# Nanobody substitutions against a Saccharopolyspora acyl carrier protein

The target is an acyl carrier protein from Saccharopolyspora, a member of the family that ferries intermediates in fatty acid and polyketide synthesis. The site combines a largely hydrophobic helical surface with an acidic loop.

Target sequence: MTEAIPREIDARLAEFVRSQWRDDSTLVEVGIDSLTAVRIVVGLLPDDDAEIDAARLGGIRTVGQFRQWLRDLLSEQAGVAR

Starting nanobody (VHH): QVQLQESGGGLVQPGGSLRLSCAASGSSSHRISMGWYRQTPGNQRELVATISIIGRIKYADSLKGRFTISRENAENTVYLQMNSLKPEDTAIYYCKYKGLYIGSPTQTYWGQGTQVTVSS

The two are predicted to dock like this:
């Protein structure tokens, strides 16, 4: 269950980022602007009514930070991070 | 900050068709989804159809095949095509907009509603 979340995230990112990237790559470097980030998030959520706490998203600058934010979000939606 | 303008409601005979539209304005937020809900007196609002920013569409099970949701590309406007209308489709139809604002929780906005009446 939880091991599927990281793979799902990386597969989704690969749809938008064609170049190789590292966790310290910036979102700007890999071409993830705010619209692209929202599309990545929405595509990972099973329910269009899901609550998204994007307060931290404004301060995220790297792919690694974004991946961790996505993991936290999806774990919360699955009820694992209660 | 988001304002929703619904249009296209009215009176129609059974078997007829209507097309509702909803235009969103007033914010630069990213639209997560837009859609339509309907309500009759004494009942809760019920889902009709939604379309997400990635194009994912959902319909209420009871309405499959008669109603179609669509959107203008790159626009904050959605449409609901309602065909083969029946008296039980009589309701107030509400546009719903769910927006993502970077740095904030998601926000839900509702339109003022447009009346659809199906009767002889």
């Amino acid at each position: 269950m939880t091991e599927a979340i990281p793979r799902e995230i990386d597969a989704r990112l690969a749809e938008f980022v064609r170049s190789q990237w590292r966790d310290d790559s910036t979102l700007v470097e890999v071409g993830i602007d705010s619209l692209t980030a929202v599309r990545i998030v929405v595509g990972l959520l099973p329910d269009d009514d899901a609550e998204i706490d994007a307060a931290r998203l404004g301060g995220i600058r790297t792919v690694g930070q974004f991946r961790q934010w996505l993991r936290d979000l999806l774990s919360e939606q699955a009820g694992v991070a209660r | 900050q988001v304002q929703l303008q619904e249009s296209g409601g009215g009176l129609v005979q059974p078997g007829g068709s209507l097309r509702l539209s909803c235009a969103a304005s007033g914010s630069s937020s990213h639209r997560i989804s837009m859609g339509w809900y309907r309500q009759t007196p004494g009942n809760q609002r019920e889902l009709v159809a939604t379309i997400s920013i990635i194009g994912r569409i959902k319909y209420a099970d009871s309405l499959k095949g008669r109603f179609t949701i669509s959107r203008e590309n790159a626009e904050n406007t959605v449409y609901l095509q309602m065909n083969s209308l029946k008296p039980e489709d009589t309701a107030i139809y509400y546009c719903k907009y769910k927006g993502l604002y970077i740095g904030s929780p998601t926000q839900t906005y509702w339109g003022q509603g447009t009346q659809v009446t199906v009767s002889s």

Numbering runs sequentially along each chain, with no antibody scheme. The helical surface includes target Val38, Arg39, Val42 and Leu57, and the loop spans Leu45 to Ala55. Every structure and binding effect here is computed, not measured. Each mutant is built on and compared with the incumbent, the best design so far, and all substitutions are in the nanobody.

## Phenylalanine in place of Ile32, methionine in place of Thr106

Ile32 in CDR1 rests on target Val42. Thr106 in CDR3 hydrogen bonds to target Glu51 and pairs backbones with Ile52. Following these substitutions, predicted binding is far worse, and no reliable pose emerges. Either larger side chain could crowd the interface.

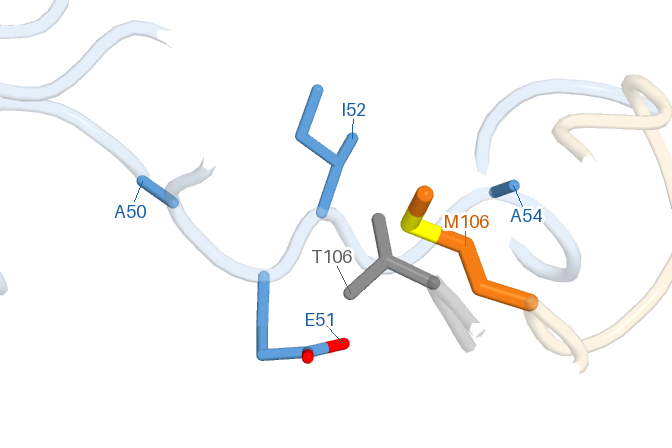
Methionine in place of Thr106 near target Glu51 and Ile52, with the old side chain gray, the new one orange and the target blue. Dashes in these pictures mark polar contacts in a single prediction; the text counts only contacts that most of the models share.

## Isoleucine in place of Lys96, glutamate in place of Lys98

In CDR3, Lys96 forms a salt bridge with target Asp49, while Lys98 hydrogen bonds to the backbone of Asp49 and Ala50. This mutant is expected to bind far worse. The model cannot place it confidently, probably because two positive charges vanish and a negative one faces the acidic loop.

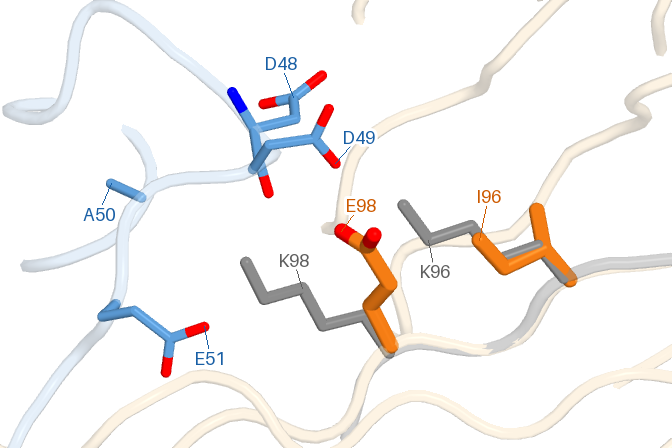
Isoleucine in place of Lys96 and glutamate in place of Lys98, overlaid on the incumbent's pose near target Asp48 to Glu51.

## Serine in place of Leu100

Leu100 in CDR3 nestles among target Val38, Ile52 and Ala54. With serine, the modelled complex weakens and its pose becomes uncertain. A small polar group presumably leaves this hydrophobic patch uncovered.

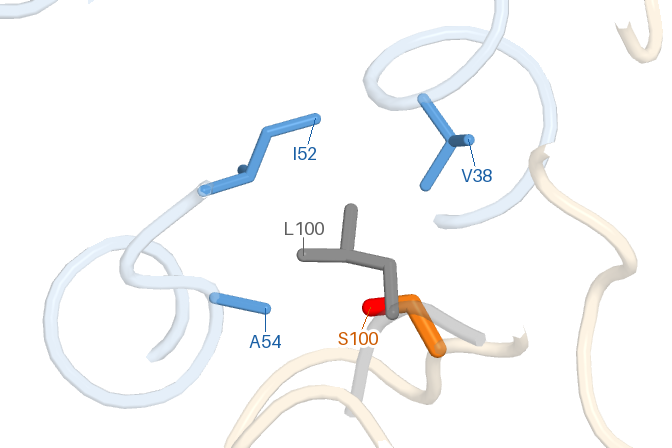
Serine in place of Leu100, with target Val38, Ile52 and Ala54.

## Phenylalanine in place of Leu100

Here an aromatic ring replaces the same leucine against target Val38, Ile52 and Ala54. Predicted binding holds, and the incumbent stays. The ring keeps all three partners and reaches target Leu57, suggesting that hydrophobic bulk matters more than exact shape.

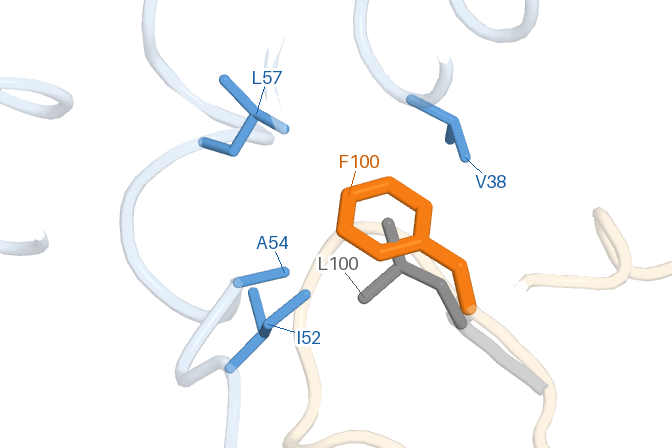
Phenylalanine in place of Leu100, with target Val38, Ile52, Ala54 and Leu57.

## Alanine in place of His30, phenylalanine in place of Ile53

His30 in CDR1 hydrogen bonds to target Ser34 and touches Leu35 and Val38. Ile53 in CDR2 lies against target Arg39 and Val42. Following both changes, computed binding is impaired, with no dependable pose. Lost packing at 30, crowding at 53 or both could be responsible.

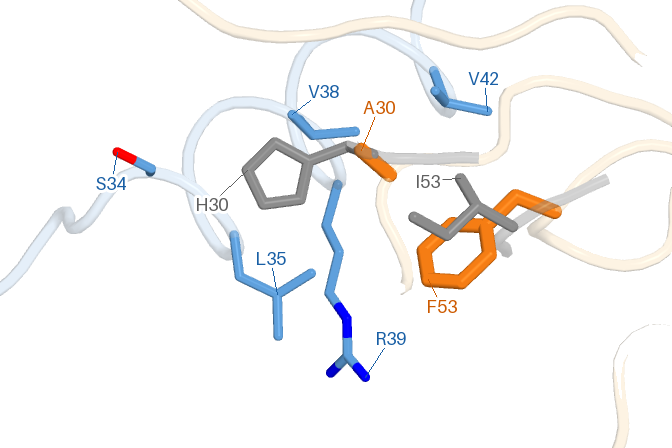
Alanine in place of His30 and phenylalanine in place of Ile53, with target Ser34, Leu35, Val38, Arg39 and Val42.

## Tyrosine in place of His30, valine in place of Arg31

His30 covers target Ser34, Leu35 and Val38, whereas Arg31 has no stable partner. The mutant is predicted to bind about as well, and is not kept. Tyrosine preserves the packing without the hydrogen bond, and valine stays unengaged, so a ring at 30 may suffice.

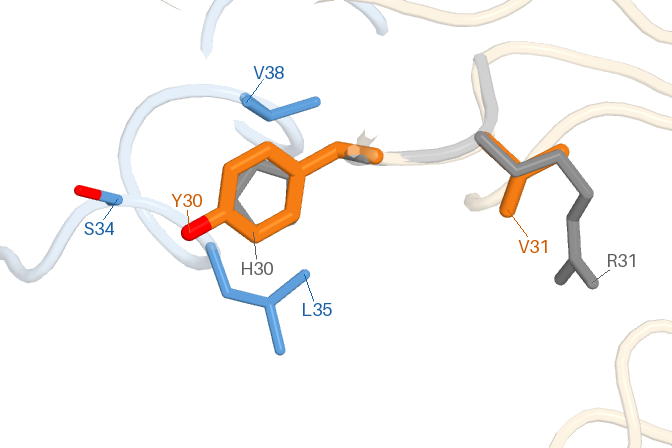
Tyrosine in place of His30 and valine in place of Arg31, near target Ser34, Leu35 and Val38.

## Proline in place of Ser52, alanine in place of Gly103

Ser52 in CDR2 grazes target Val42 and Asp48, and Gly103 in CDR3 shares a backbone hydrogen bond with target Ala54. Owing to this pair, the modelled complex weakens sharply and lacks a trustworthy pose. Both substitutions restrict the backbone, so either might distort its loop.

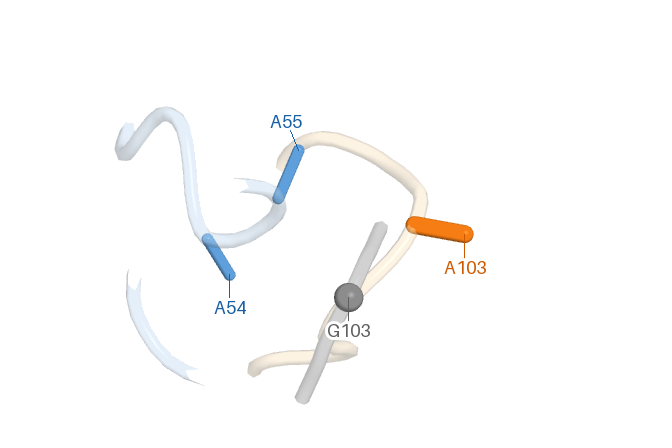
Alanine in place of Gly103, beside target Ala54 and Ala55.

## Tyrosine in place of Ile102

Ile102 in CDR3 leans on target Leu57. With tyrosine, predicted binding holds, leaving the incumbent unchanged. The ring also reaches target Ser34 and Gly58, so there seems to be room here but little reward for filling it.

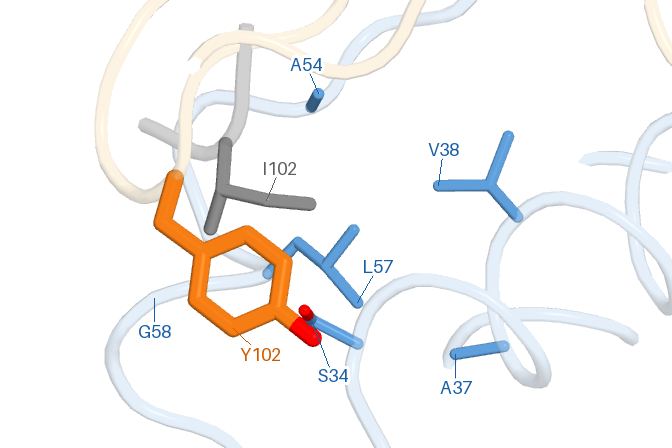
Tyrosine in place of Ile102, near target Ser34, Leu57 and Gly58.

## Valine in place of Thr106

Thr106 hydrogen bonds to target Glu51 and the Ile52 backbone. Following this substitution, computed binding is about unchanged, and valine is not adopted. It retains only packing on Ile52, but nanobody Ser33 and Thr50 pick up contacts with target Asp48, which may offset losses here and elsewhere.

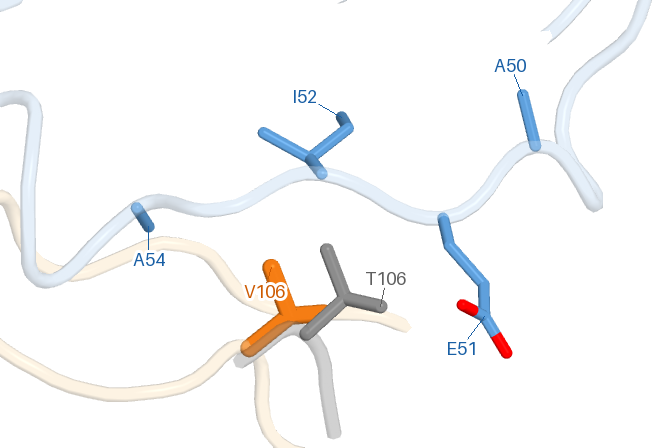
Valine in place of Thr106, near target Glu51 and Ile52.

## Asparagine in place of Ser52

Ser52 only skims target Val42 and Asp48. With asparagine, the nanobody is expected to bind better, and this becomes the incumbent. Asn52 packs against both residues and hydrogen bonds to Asp48. Its longer amide side chain apparently bridges a gap that serine leaves open.

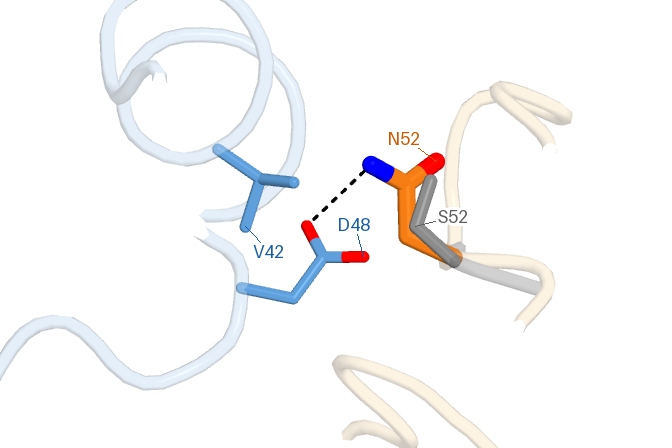
Asparagine in place of Ser52, with target Val42 and Asp48.

## Valine in place of Thr50

Thr50 in CDR2 makes glancing contact with target Asp48. With valine, the modelled complex weakens, and the position has no lasting target contact. The two residues are similar in shape, so the hydroxyl probably suits the nearby carboxylate better than a methyl does.

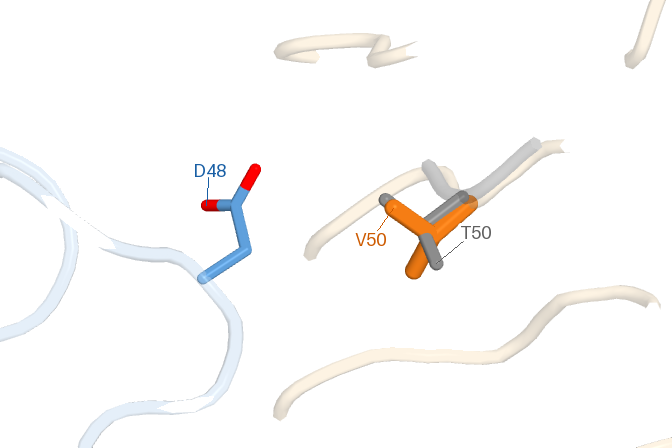
Valine in place of Thr50, near target Asp48.

## Glycine in place of Pro105, serine in place of Thr106

In the incumbent, Pro105 has no steady partner and Thr106 just brushes target Glu51 and Ile52. Predicted binding improves, and both substitutions carry forward. Ser106 hydrogen bonds to Glu51 and the Ile52 backbone, while Gly105 lightly touches the loop. Nanobody Ser104 gains a backbone bond to target Ala54, and Lys98 a salt bridge to Glu51. A more flexible CDR3 may settle closer, though neither change is isolated.

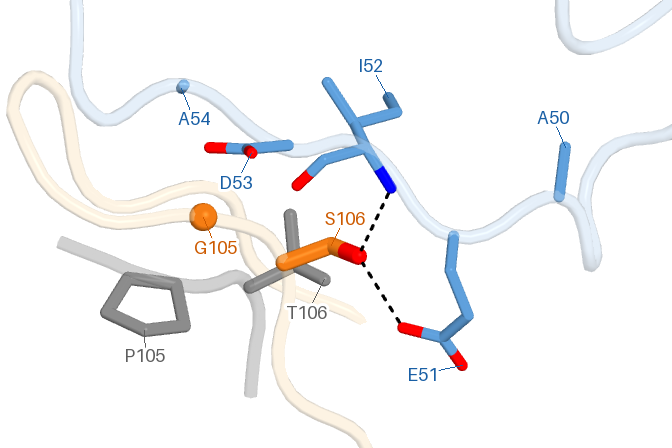
Glycine in place of Pro105 and serine in place of Thr106, along target Ala50 to Ala54.

## Threonine in place of Lys96, asparagine in place of Gly103

Lys96 pairs with target Asp49, and Gly103 with the Ala54 backbone. Following these changes, computed binding is impaired. Asn103 keeps its backbone bond and adds one to target Gly58, but Thr96 disengages and nanobody Lys98 loses its bridge to Glu51. The missing salt bridges are the likelier cause.

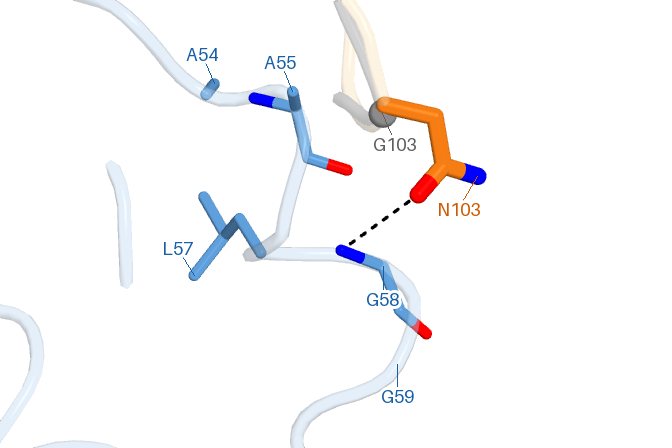
Asparagine in place of Gly103, near target Ala54 and Gly58.

## Alanine in place of Gly99

Gly99 in CDR3 has no consistent target contact. The mutant is expected to bind about the same and is set aside. Alanine finds no partner either, so its methyl seems merely tolerated.

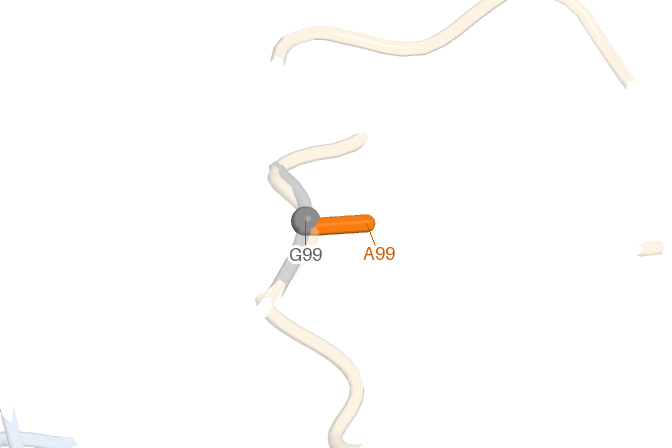
Alanine in place of Gly99, with no target residue close enough to draw.

## Threonine in place of Ile53, arginine in place of Lys98

Ile53 lies on target Arg39 and Val42, with a backbone hydrogen bond to Arg39. Lys98 bridges to target Glu51 and bonds to the Asp49 and Ala50 backbone. Owing to the pair, the modelled complex strengthens, giving a new incumbent.

Thr53 keeps the packing without the hydrogen bond. Arg98 forms a salt bridge with Asp49 and bonds to the Asp48 and Ala50 backbone, while nanobody Ser33 meets Asp48. Arginine's several hydrogen bond donors plausibly suit this oxygen-rich loop, but threonine may contribute too.

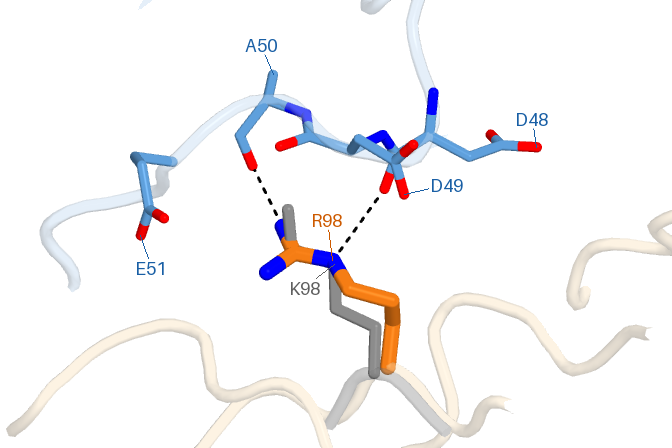
Arginine in place of Lys98, with target Asp48 to Glu51.

## Tyrosine in place of Asn52

Asn52 touches target Val42 and hydrogen bonds to Asp48. With tyrosine, predicted binding worsens greatly, and no convincing pose remains. A space that accepts serine and favors asparagine is probably too tight for the ring.

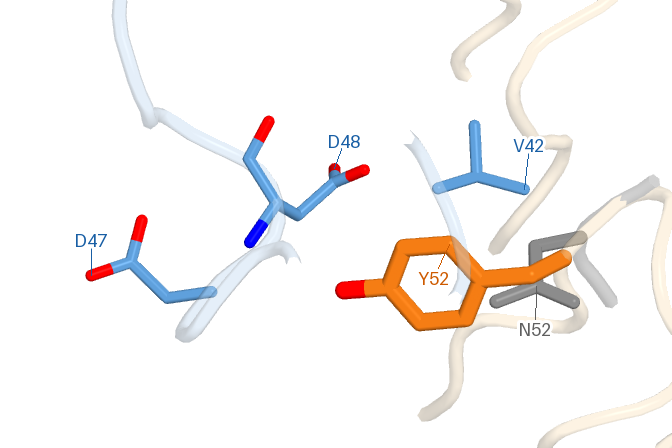
Tyrosine in place of Asn52, with target Val42, Asp47 and Asp48.

## Aspartate in place of Ser28, serine in place of Gly105

Ser28 in CDR1 has no stable partner, and Gly105 grazes target Ile52 and Ala54. Following these substitutions, computed binding is about unchanged, so neither is kept. Both positions stay peripheral, which may explain the tolerance. Elsewhere, nanobody Lys58 gains a hydrogen bond to the target Pro46 backbone, and Leu100 loses touch with Val38.

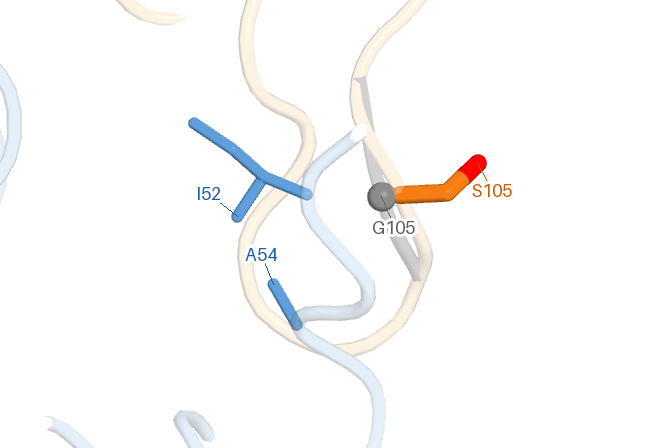
Serine in place of Gly105, near target Ile52 and Ala54.

## Phenylalanine in place of Leu100, glycine in place of Ser106

Leu100 sits on target Val38, Ile52 and Ala54, while Ser106 hydrogen bonds to Glu51 and Ile52. This mutant is expected to bind far worse. Phe100 keeps the packing, but Gly106 loses the hydrogen bonds, and nanobody Ser104 lets go of the target Ala54 and Ala55 backbone. Since phenylalanine alone is tolerated in the starting design, I suspect glycine loosens this stretch of CDR3.

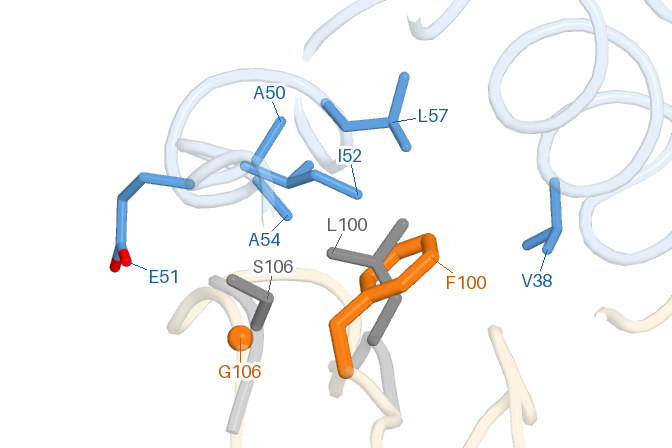
Phenylalanine in place of Leu100 and glycine in place of Ser106, near target Val38, Glu51, Ile52 and Ala54.

## Leucine in place of Arg31, valine in place of Ile54

Arg31 brushes target Val38, and Ile54 in CDR2 rests on Arg39 and Val42. With both substitutions, the modelled complex strengthens, and they are kept. Leu31 still only brushes Val38, Val54 retains just Arg39, and nanobody Ile102 now reaches Val38. These contacts do not clearly explain the gain.

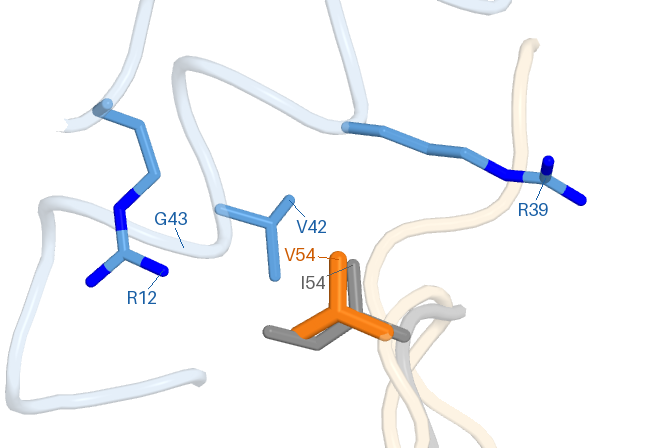
Valine in place of Ile54, near target Arg39 and Val42.

## What this target wants from a binder

That last incumbent is the best design overall, with a confidently modelled interface and far better predicted binding than the start. It carries Leu31, Asn52, Thr53, Val54, Arg98, Gly105 and Ser106.

Final sequence: QVQLQESGGGLVQPGGSLRLSCAASGSSSHLISMGWYRQTPGNQRELVATINTVGRIKYADSLKGRFTISRENAENTVYLQMNSLKPEDTAIYYCKYRGLYIGSGSQTYWGQGTQVTVSS

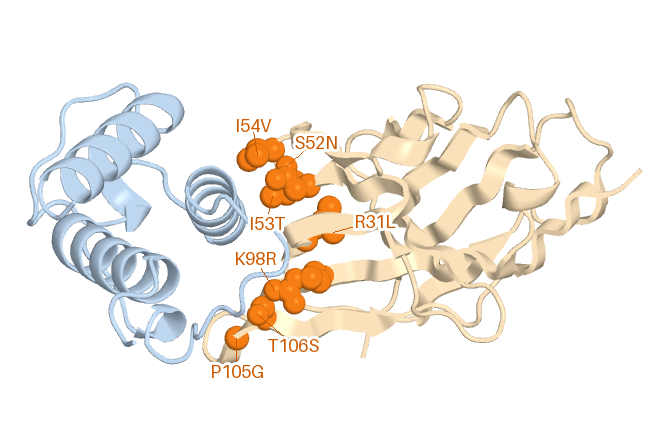
The final complex, with the target pale blue, the nanobody pale orange and the changed side chains as orange spheres.

Against the target's acidic loop, the predictions favor positive charge at nanobody positions 96 and 98, facing Asp49. Around target Asp48 they favor Thr50, a compact amide at 52, and Arg56, whose salt bridge is present at start and finish but is never tested.

On the hydrophobic surface, they favor leucine or phenylalanine at nanobody position 100, a ring at 30, isoleucine or tyrosine at 102, and modest side chains at 32, 53 and 54. CDR3 does best with backbone bonds to target Ile52, Ala54 and Ala55 and serine at 106, although valine there matches the original threonine.

The predictions disfavor serine at nanobody position 100, valine at 50 and tyrosine at 52. On weaker evidence from paired substitutions, they also argue against removing the charges at 96 and 98, adding bulk at 32 or 53, and placing methionine or glycine at 106.